# Swaps at a nanobody's interface with a nucleotidyltransferase

The target was a nucleotidyltransferase from Pseudomonadota, possibly a single domain of the full protein. Its site was mostly helical, bordered by a strand and loops, and mixed hydrophobic side chains with acidic and other polar ones.

Target sequence: MPAKSAPARNSHLRLRIAQVAAQLMAEHGIRDYGLAKRKAARQLGVTDSHVLPGNEEIDEALRDYHAIYRPDEHAQTLRAQREQALAVLEAFGQFSPLLTGAVLAGTASDHANIEIELYADASKEFEQFLVNQGVSFKVADRNGRHGYLIYSDPADVLVTVLPLSSLHAHSRGRADGVKRMNAEQLTQFLQGQS

Starting nanobody: EVQLQESGGGLVQAGGSLRLSCAASGRTPFIKSMGWFRQAPGKEREFVAEITKSLGTTYYADSVKGRFTISRDNAKNTVYLQMNSLKPEDTAVYYCAATTLLSDTPDYWGQGTQVTVSS

The two are predicted to dock like this:
């Protein structure tokens, strides 16, 4: 039996880690991709970080998991989350908001946040907007970016405030590999699914 | 704050029709859906119909399906309830309700409008 090459064996291990990470996220409510992949690698006895899957590979495994085990429940929950996201995009329209993250990707668990990027030269502009609208929030700054967590149902909303200078590149798509949709794009996407 | 003002209630004979209106004002960009509930004397308030702001998706209680139609005019921030083939059991105070983007249940209520269906 010929030995598999190192790239083929690494691809098999990467896929297996992604599947185990997806199962941990879906079944145990782990929302942190880094934690999920590290726990999955540990369970499989893998210590080499070069074999770890990317977030997109875990996203694909999550979609596969939900398609197999909970197709109707997942579809209903995801639809509700995406409709909530659309309402948020419309309410925050003056900041050119974009949906990203697990809700857009279709990998969201019941506990996933709606992830919104929006654009202003000062995060205090958005903060003042929330105060003026009577919306409670927590500051959620990280990695040098200004963030706000808004408690809401069915899903909480995590907002990242980005400089206006980045809006053009982000609106065109995947300069950094991140999928994004504005309200018009999400509306068309949701109407095409029904 | 969001304020809701109903209109269009009244007295109508069984088999007749009535059209309710509800206009929203205030912080209306935060409304994700609007709808109607009703409360007959001695009974709990019950859901009637709802329409989402973004996609216009409609939902109806089983007791009114096929007879009532909810619609919206987003330019006026107004929803309508067209009530056809009215029955005496439709007699109630009808309340407009609005659900904001932060909640799964109504956050704001109108004062109500009386609908009376005589036999």
């Amino acid at each position: 039996m010929p030995a598999k090459s190192a790239p083929a064996r690494n691809s098999h291990l990467r896929l297996r880690i992604a599947q185990v990470a997806a199962q941990l996220m879906a079944e145990h409510g782990i929302r942190d991709y880094g934690l999920a992949k590290r726990k999955a690698a540990r369970q499989l006895g893998v210590t080499d970080s070069h074999v770890l899957p990317g977030n997109e590979e875990i996203d694909e495994a999550l979609r596969d998991y939900h398609a197999i085990y909970r197709p109707d429940e997942h579809a209903q929950t995801l639809r509700a989350q995406r409709e909530q996201a659309l309402a948020v995009l419309e309410a925050f329209g003056q900041f050119s908001p974009l949906l990203t993250g697990a809700v857009l990707a279709g990998t969201a668990s019941d506990h996933a946040n709606i992830e919104i990027e929006l654009y202003a030269d000062a995060s205090k502009e958005f903060e003042q907007f929330l105060v003026n609208q009577g919306v409670s929030f927590k500051v959620a700054d990280r990695n040098g970016r200004h963030g706000y967590l808004i408690y809401s149902d069915p899903a909480d909303v995590l907002v990242t405030v980005l400089p206006l200078s980045s809006l053009h590149a982000h609106s065109r798509g995947r300069a950094d590999g991140v999928k994004r949709m504005n309200a018009e794009q999400l509306t068309q996407f949701l109407q095409g699914q029904s | 704050e969001v304020q809701l003002q109903e209109s269009g209630g009244g007295l109508v004979q069984a088999g007749g029709s009535l059209r309710l209106s509800c206009a929203a004002s205030g912080r209306t960009p935060f409304i994700k859906s609007m709808g109607w509930f009703r409360q007959a004397p001695g009974k709990e308030r019950e859901f009637v119909a709802e329409i989402t702001k973004s996609l216009g998706t409609t939902y109806y209680a089983d007791s009114v399906k096929g007879r009532f139609t909810i619609s919206r005019d987003n330019a006026k921030n107004t929803v309508y309830l067209q009530m056809n083939s009215l029955k005496p059991e439709d007699t109630a105070v009808y309340y407009c309700a609005a659900t904001t983007l932060l909640s799964d249940t109504p956050d704001y209520w109108g004062q109500g409008t009386q609908v009376t269906v005589s036999s």

All structures and binding changes here were computed, and none was checked by measurement. A script chose the swaps, making each candidate from the best design so far, called the parent.

## Starting contacts of the CDR loops

The first candidate was S54Y in the binder's CDR2, where serine lay against target L86 and hydrogen-bonded to E90. Carrying S54Y, the binder was predicted to be greatly impaired in binding relative to the parent. No reliable pose emerged, but the tyrosine ring may have been too large for a position so close to the helix.

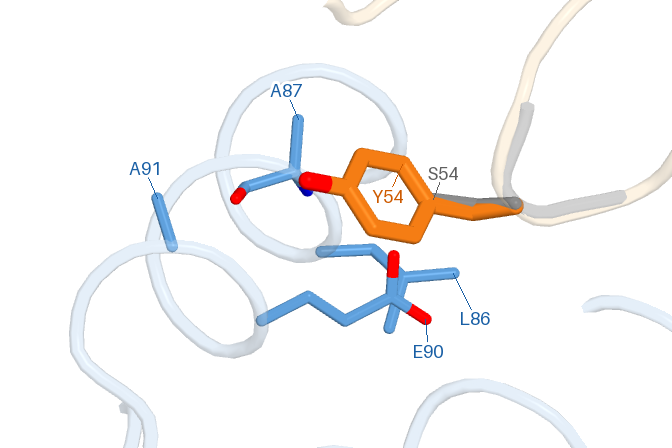
S54Y is laid onto the parent's pose, with the old side chain gray, the new one orange, and target L86, A87, E90 and A91 blue. Only one of the repeated predictions is pictured each time, with dashes for its possible hydrogen bonds; the text counts only contacts that most of the models share.

D104N removed the charge from a CDR3 aspartate that rested against target D153. With this swap adopted, the binder was expected to hold the target about as before, and the parent stayed. Asparagine kept the same contact, suggesting that the neighboring negative charges had cost little.

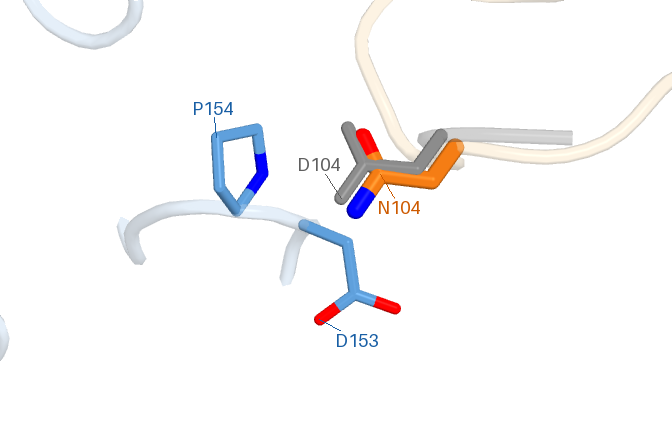
D104N is shown beside target D153 and P154.

F30E replaced a CDR1 ring nestled among target F92, F129, Q133 and V135. The swap made for a much weaker predicted binder. The complex could not be modeled with confidence, plausibly because a carboxylate gives up favorable contacts with water on entering such a hydrophobic patch.

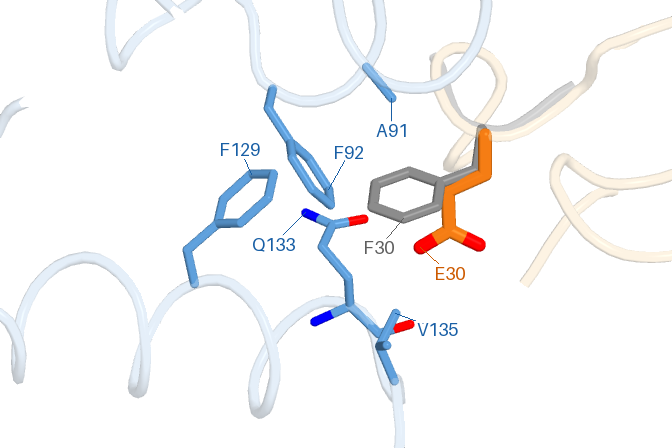
F30E is overlaid on the parent's pose near target F92, F129, Q133 and V135.

L55I altered a CDR2 leucine that touched target E83, L86 and L190. When it was introduced into the parent, computed binding was weakened. The pose became uncertain. Isoleucine is similarly hydrophobic but branches nearer the backbone, so shape probably mattered here.

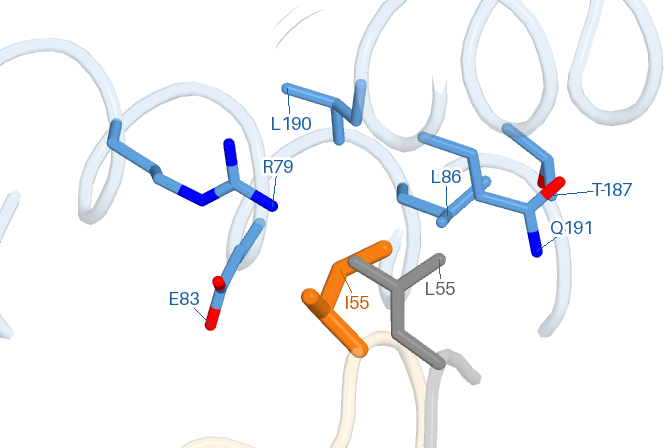
L55I is shown with target E83, L86, T187 and L190.

R27L+L55K+D104N reached across the loops. Binder R27 had leaned on target Q133 and hydrogen-bonded to the backbone of N132 and Q133, while L55 met E83, L86 and L190, and D104 met D153. The predicted consequence for complex formation was a large loss, with no dependable pose. Since D104N alone had been neutral, suspicion fell on losing arginine's hydrogen bonds, putting a charge at position 55, or both.

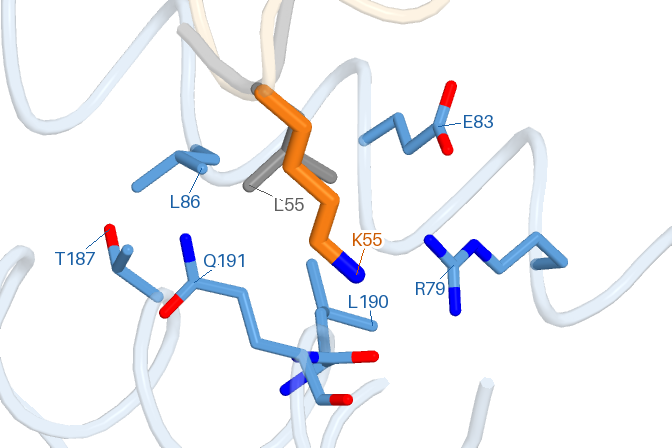
L55K is laid onto the parent's pose near target E83, L86 and L190.

F30L+L55G+D104E changed the binder's ring beside target F92 and F129, its leucine beside L86, and its aspartate beside D153. As modeled, the combination appeared to impair binding. Its placement was unresolved. Smaller side chains at 30 and 55 may have buried less hydrophobic surface, though the effects could not be separated.

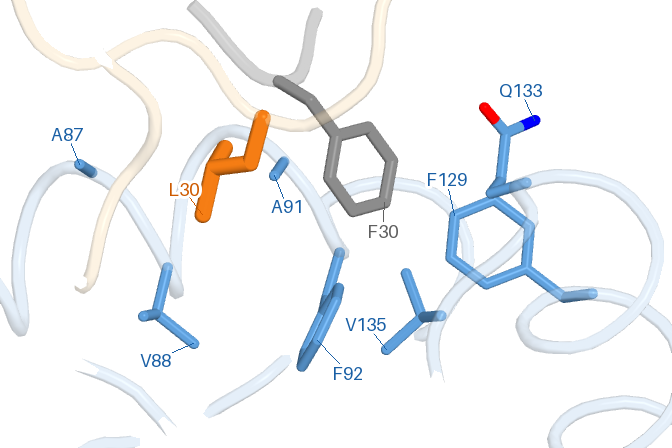
F30L is overlaid on the parent's pose among target F92, F129, Q133 and V135.

## The rim around target A91 and D153

P29F+S103Y+D104F put aromatic rings where binder P29 grazed target A91, S103 grazed D153, and D104 lay against D153. Carrying these swaps, the binder was predicted to bind far worse than the parent. No trustworthy pose was found. Crowding or the loss of proline's backbone restraint could have contributed.

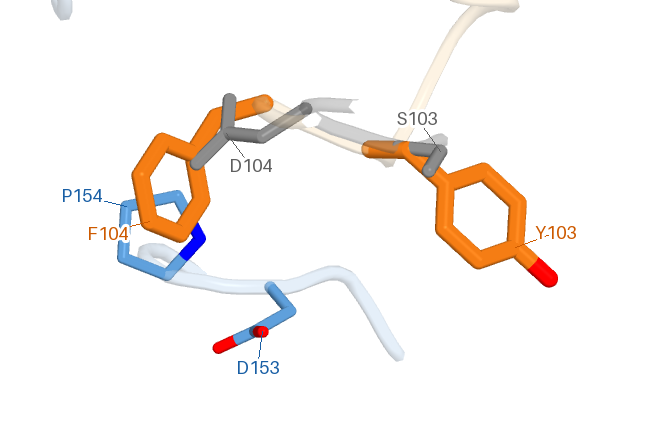
D104F and S103Y are shown with target D153 and P154.

In K32R+S54V+S103P, the binder's lysine had only brushed target A87, D153 and P154. S54 had contacted L86 and E90, and S103 had just reached D153. Once these swaps were made, the modeled binder held the target more loosely. The pose was uncertain, so contacts could not identify the cause.

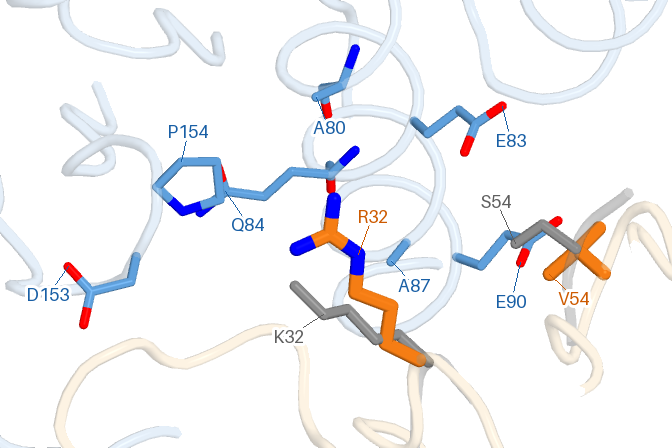
S54V and K32R are laid onto the parent's pose near target A87, E90, D153 and P154.

## The hydrophobic patch from target V88 to V135

L101F enlarged a CDR3 leucine that sat on target V88. With phenylalanine swapped in, the design ended up a much stronger predicted binder and became the parent. F101 touched target V88, A91, F92 and V157, and its backbone hydrogen-bonded to Q84. The ring probably filled hydrophobic space that leucine had left open.

Elsewhere, binder K32 settled against target Q84 and A87, and T52 gained a hydrogen bond to E83. Binder R27 lost its bond to N132, and F30 lost contact with F92.

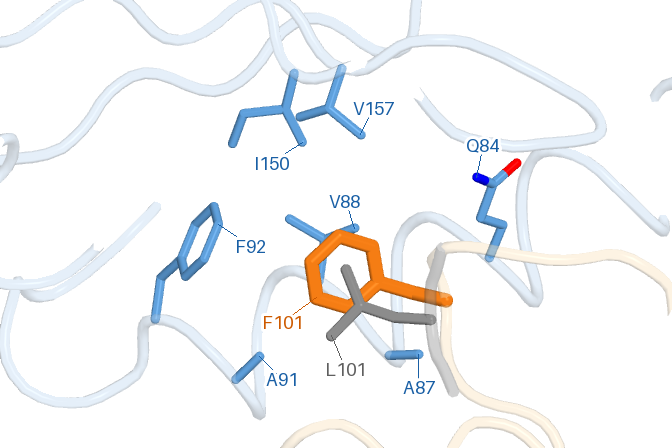
L101F is shown among target Q84, V88, A91, F92 and V157.

F30L, now alone, replaced the binder ring lying against target A91, F129, Q133 and V135. When it entered the new parent, predicted binding was weakened. Leucine retained Q133 and V135 but missed A91 and F129, likely because it covered less of the patch. Binder R27 regained its bond to N132, while K32 lost Q84 and T52 lost E83.

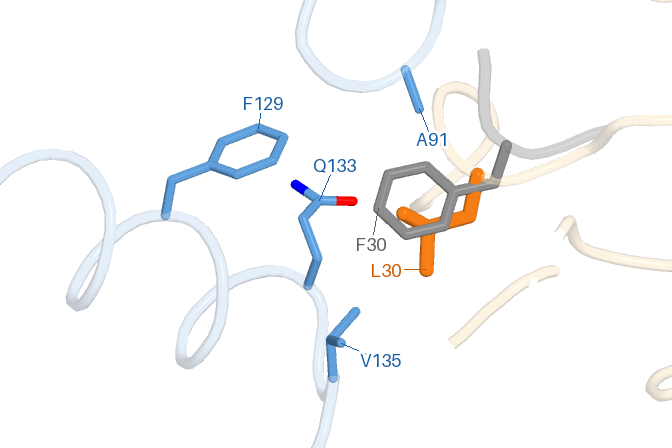
F30L is shown with target A91, F129, Q133 and V135.

## Polar positions in CDR1 and CDR3

S103K lengthened a binder serine that scarcely reached target D153. The computed consequence for complex formation was essentially no difference, and the swap was not kept. Lysine also only skimmed D153, apparently forming no useful salt bridge despite its opposite charge.

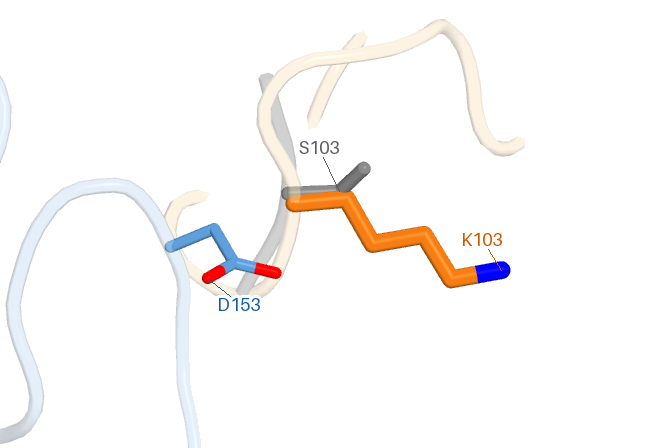
S103K is shown beside target D153.

K32F replaced the CDR1 lysine resting on target Q84 and A87. In the model, it appeared to impair binding. The ring met E83 instead. Binder P29 gained contact with target Q133, but K53 lost its salt bridge to E90 and L55 lost T187. Accommodating a rigid ring may have disturbed the neighboring CDR2 contacts.

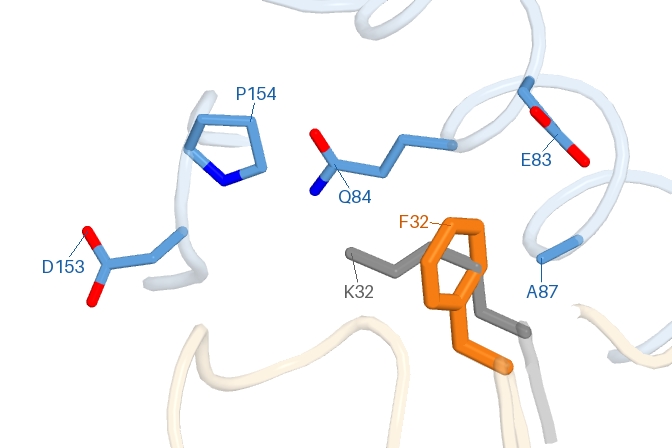
K32F is shown with target E83, Q84 and A87.

R27A shortened the binder arginine that hydrogen-bonded to the backbone of target Q133. Carrying it, the binder was impaired in predicted binding relative to the parent. Alanine made no lasting target contact, suggesting that arginine's reach and hydrogen bond had helped secure this edge.

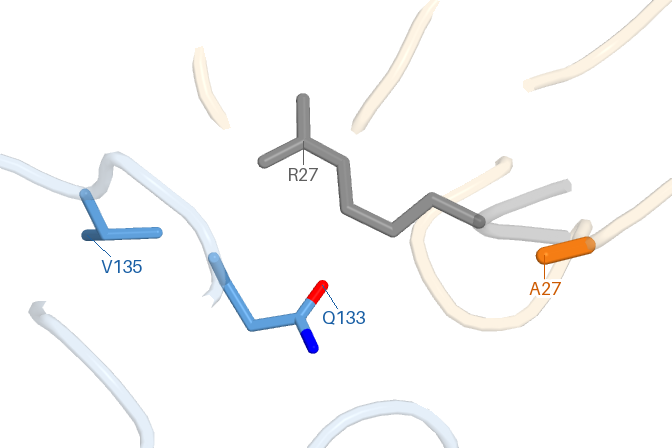
R27A is shown near target Q133 and V135.

D104Y replaced the binder aspartate then touching target D153 and P154. With tyrosine in place, the binder was expected to bind about as before, so the parent was retained. The pose shifted: Y104 met target Y65 and D153, and the binder's framework residues F37 and F47 reached target I68 and A67, respectively. The added contacts brought no evident net benefit.

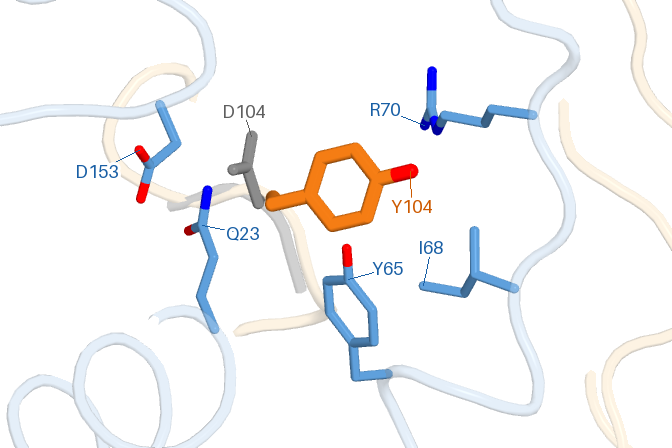
D104Y is shown near target Y65, I68 and D153, with the parent laid onto the new pose.

## Combinations across the CDR loops

In I31Y+F101K+L102S, binder I31 had lightly touched target A87, and F101 had bonded to Q84 and covered V88, A91, F92 and V157. Binder L102 had rested on V135 and shared a backbone hydrogen bond with D153. These swaps left a much weaker predicted binder, without a credible pose. Stripping hydrophobic side chains from CDR3 was a likely cause, although I31Y could also have contributed.

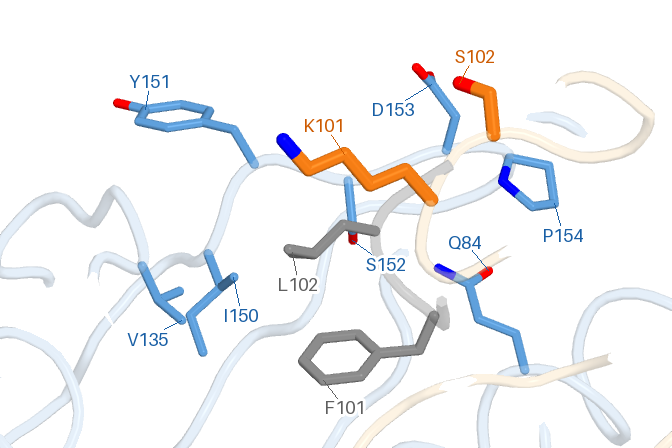
F101K and L102S are overlaid on the parent's pose near target Q84, V135, I150 and D153.

P29I+F30L+S54V changed CDR1 and CDR2. In the parent, P29 touched target E90 and had a backbone hydrogen bond with A91, F30 covered A91, F129, Q133 and V135, and S54 touched L86. When the set was introduced, predicted binding improved, and this candidate became the parent.

Binder I29 now lay against A91 and F129, L30 against Q133 and V135, and V54 against L86 and E90. Isoleucine thus covered the very residues that F30L alone had abandoned, which may explain why an unfavorable swap was tolerated here. The contributions of P29I and S54V were not isolated.

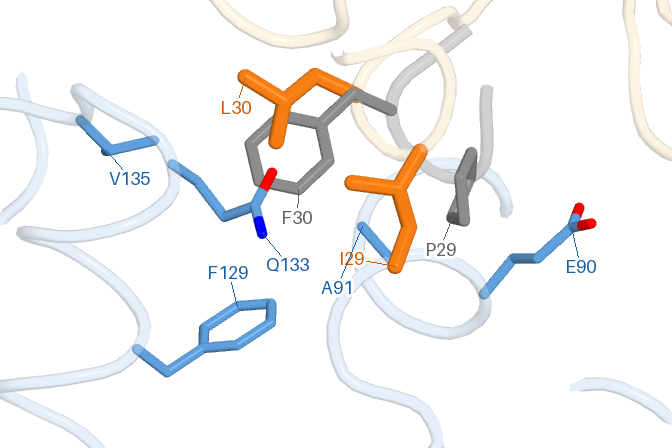
F30L and P29I are shown with target E90, A91, F129, Q133 and V135.

R27M+I29L+T52N altered the binder's arginine bonded to the backbone of target Q133, its isoleucine on A91 and F129, and its threonine bonded to E83. The predicted effect on complex formation was a large loss. No pose was convincing. Methionine could not reproduce arginine's side-chain hydrogen bond, and the altered shapes at 29 and 52 may have added to the cost.

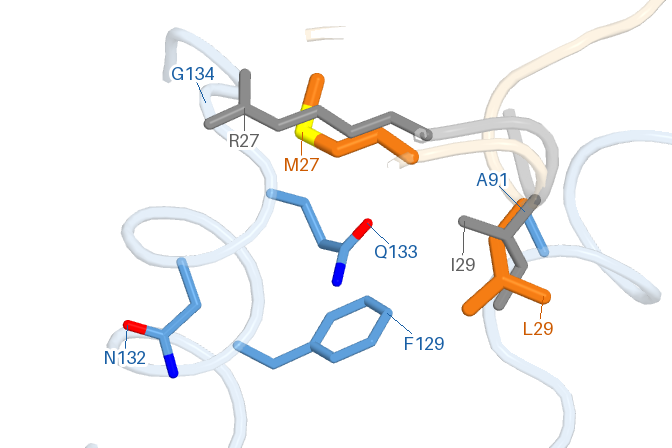
I29L and R27M are shown near target A91, F129, N132 and Q133.

R27V+S103P+D104R replaced the same arginine at target Q133, along with the binder's serine grazing D153 and its aspartate close against that like-charged residue. As modeled, the set appeared to impair binding severely, and its placement was unreliable. Any attraction between R104 and target D153 was presumably outweighed, perhaps by the loss of R27 or by proline constraining CDR3.

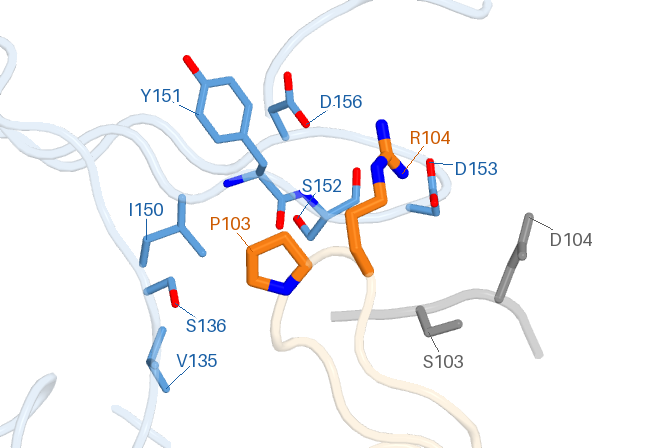
D104R and S103P are laid onto the parent's pose near target S152, D153 and D156.

## The whole interface

The best design carried P29I+F30L+S54V+L101F. It was predicted to bind far better than the starting nanobody, and its interface was modeled with confidence.

Final sequence: EVQLQESGGGLVQAGGSLRLSCAASGRTILIKSMGWFRQAPGKEREFVAEITKVLGTTYYADSVKGRFTISRDNAKNTVYLQMNSLKPEDTAVYYCAATTFLSDTPDYWGQGTQVTVSS

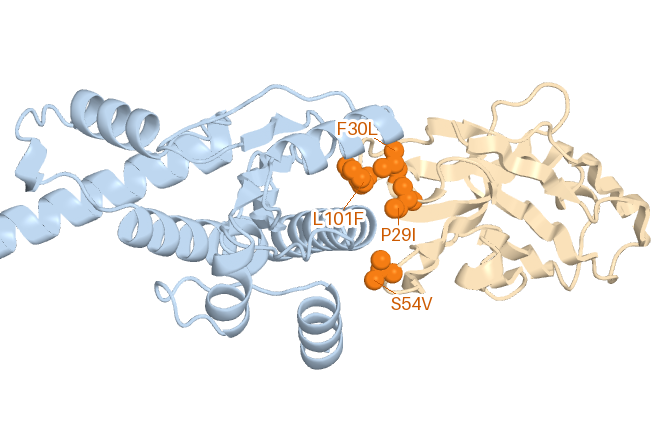
The final complex is shown with the target pale blue, the binder pale orange, and the side chains changed from the start as orange spheres.

The predictions favored well-fitted hydrophobic side chains surrounded by polar contacts. The clearest preference was phenylalanine at binder position 101, against target A87, V88, A91 and F92. Beside it, binder L102 touched V135 and S152 and paired its backbone with D153. CDR1 did best covering the patch around target F129 and V135, either with F30 or with I29 and L30 together. In CDR2, a compact residue at 54 and leucine at 55 suited the surface around target L86.

Around that core, the predictions favored keeping binder R27 to reach the backbone of target Q133, and K32 against Q84 and A87. Binder T52 and T57 hydrogen-bonded to target E83, and K53 formed a salt bridge with E90, though none of these was swapped alone.

The changes to avoid were a negative charge at 30, aromatic bulk at 32 or 54, isoleucine at 55 and loss of arginine at 27, and probably polar replacements at 101 and 102. Single swaps at 103 and 104 made little predicted difference, even where charge pairing with target D153 looked attractive.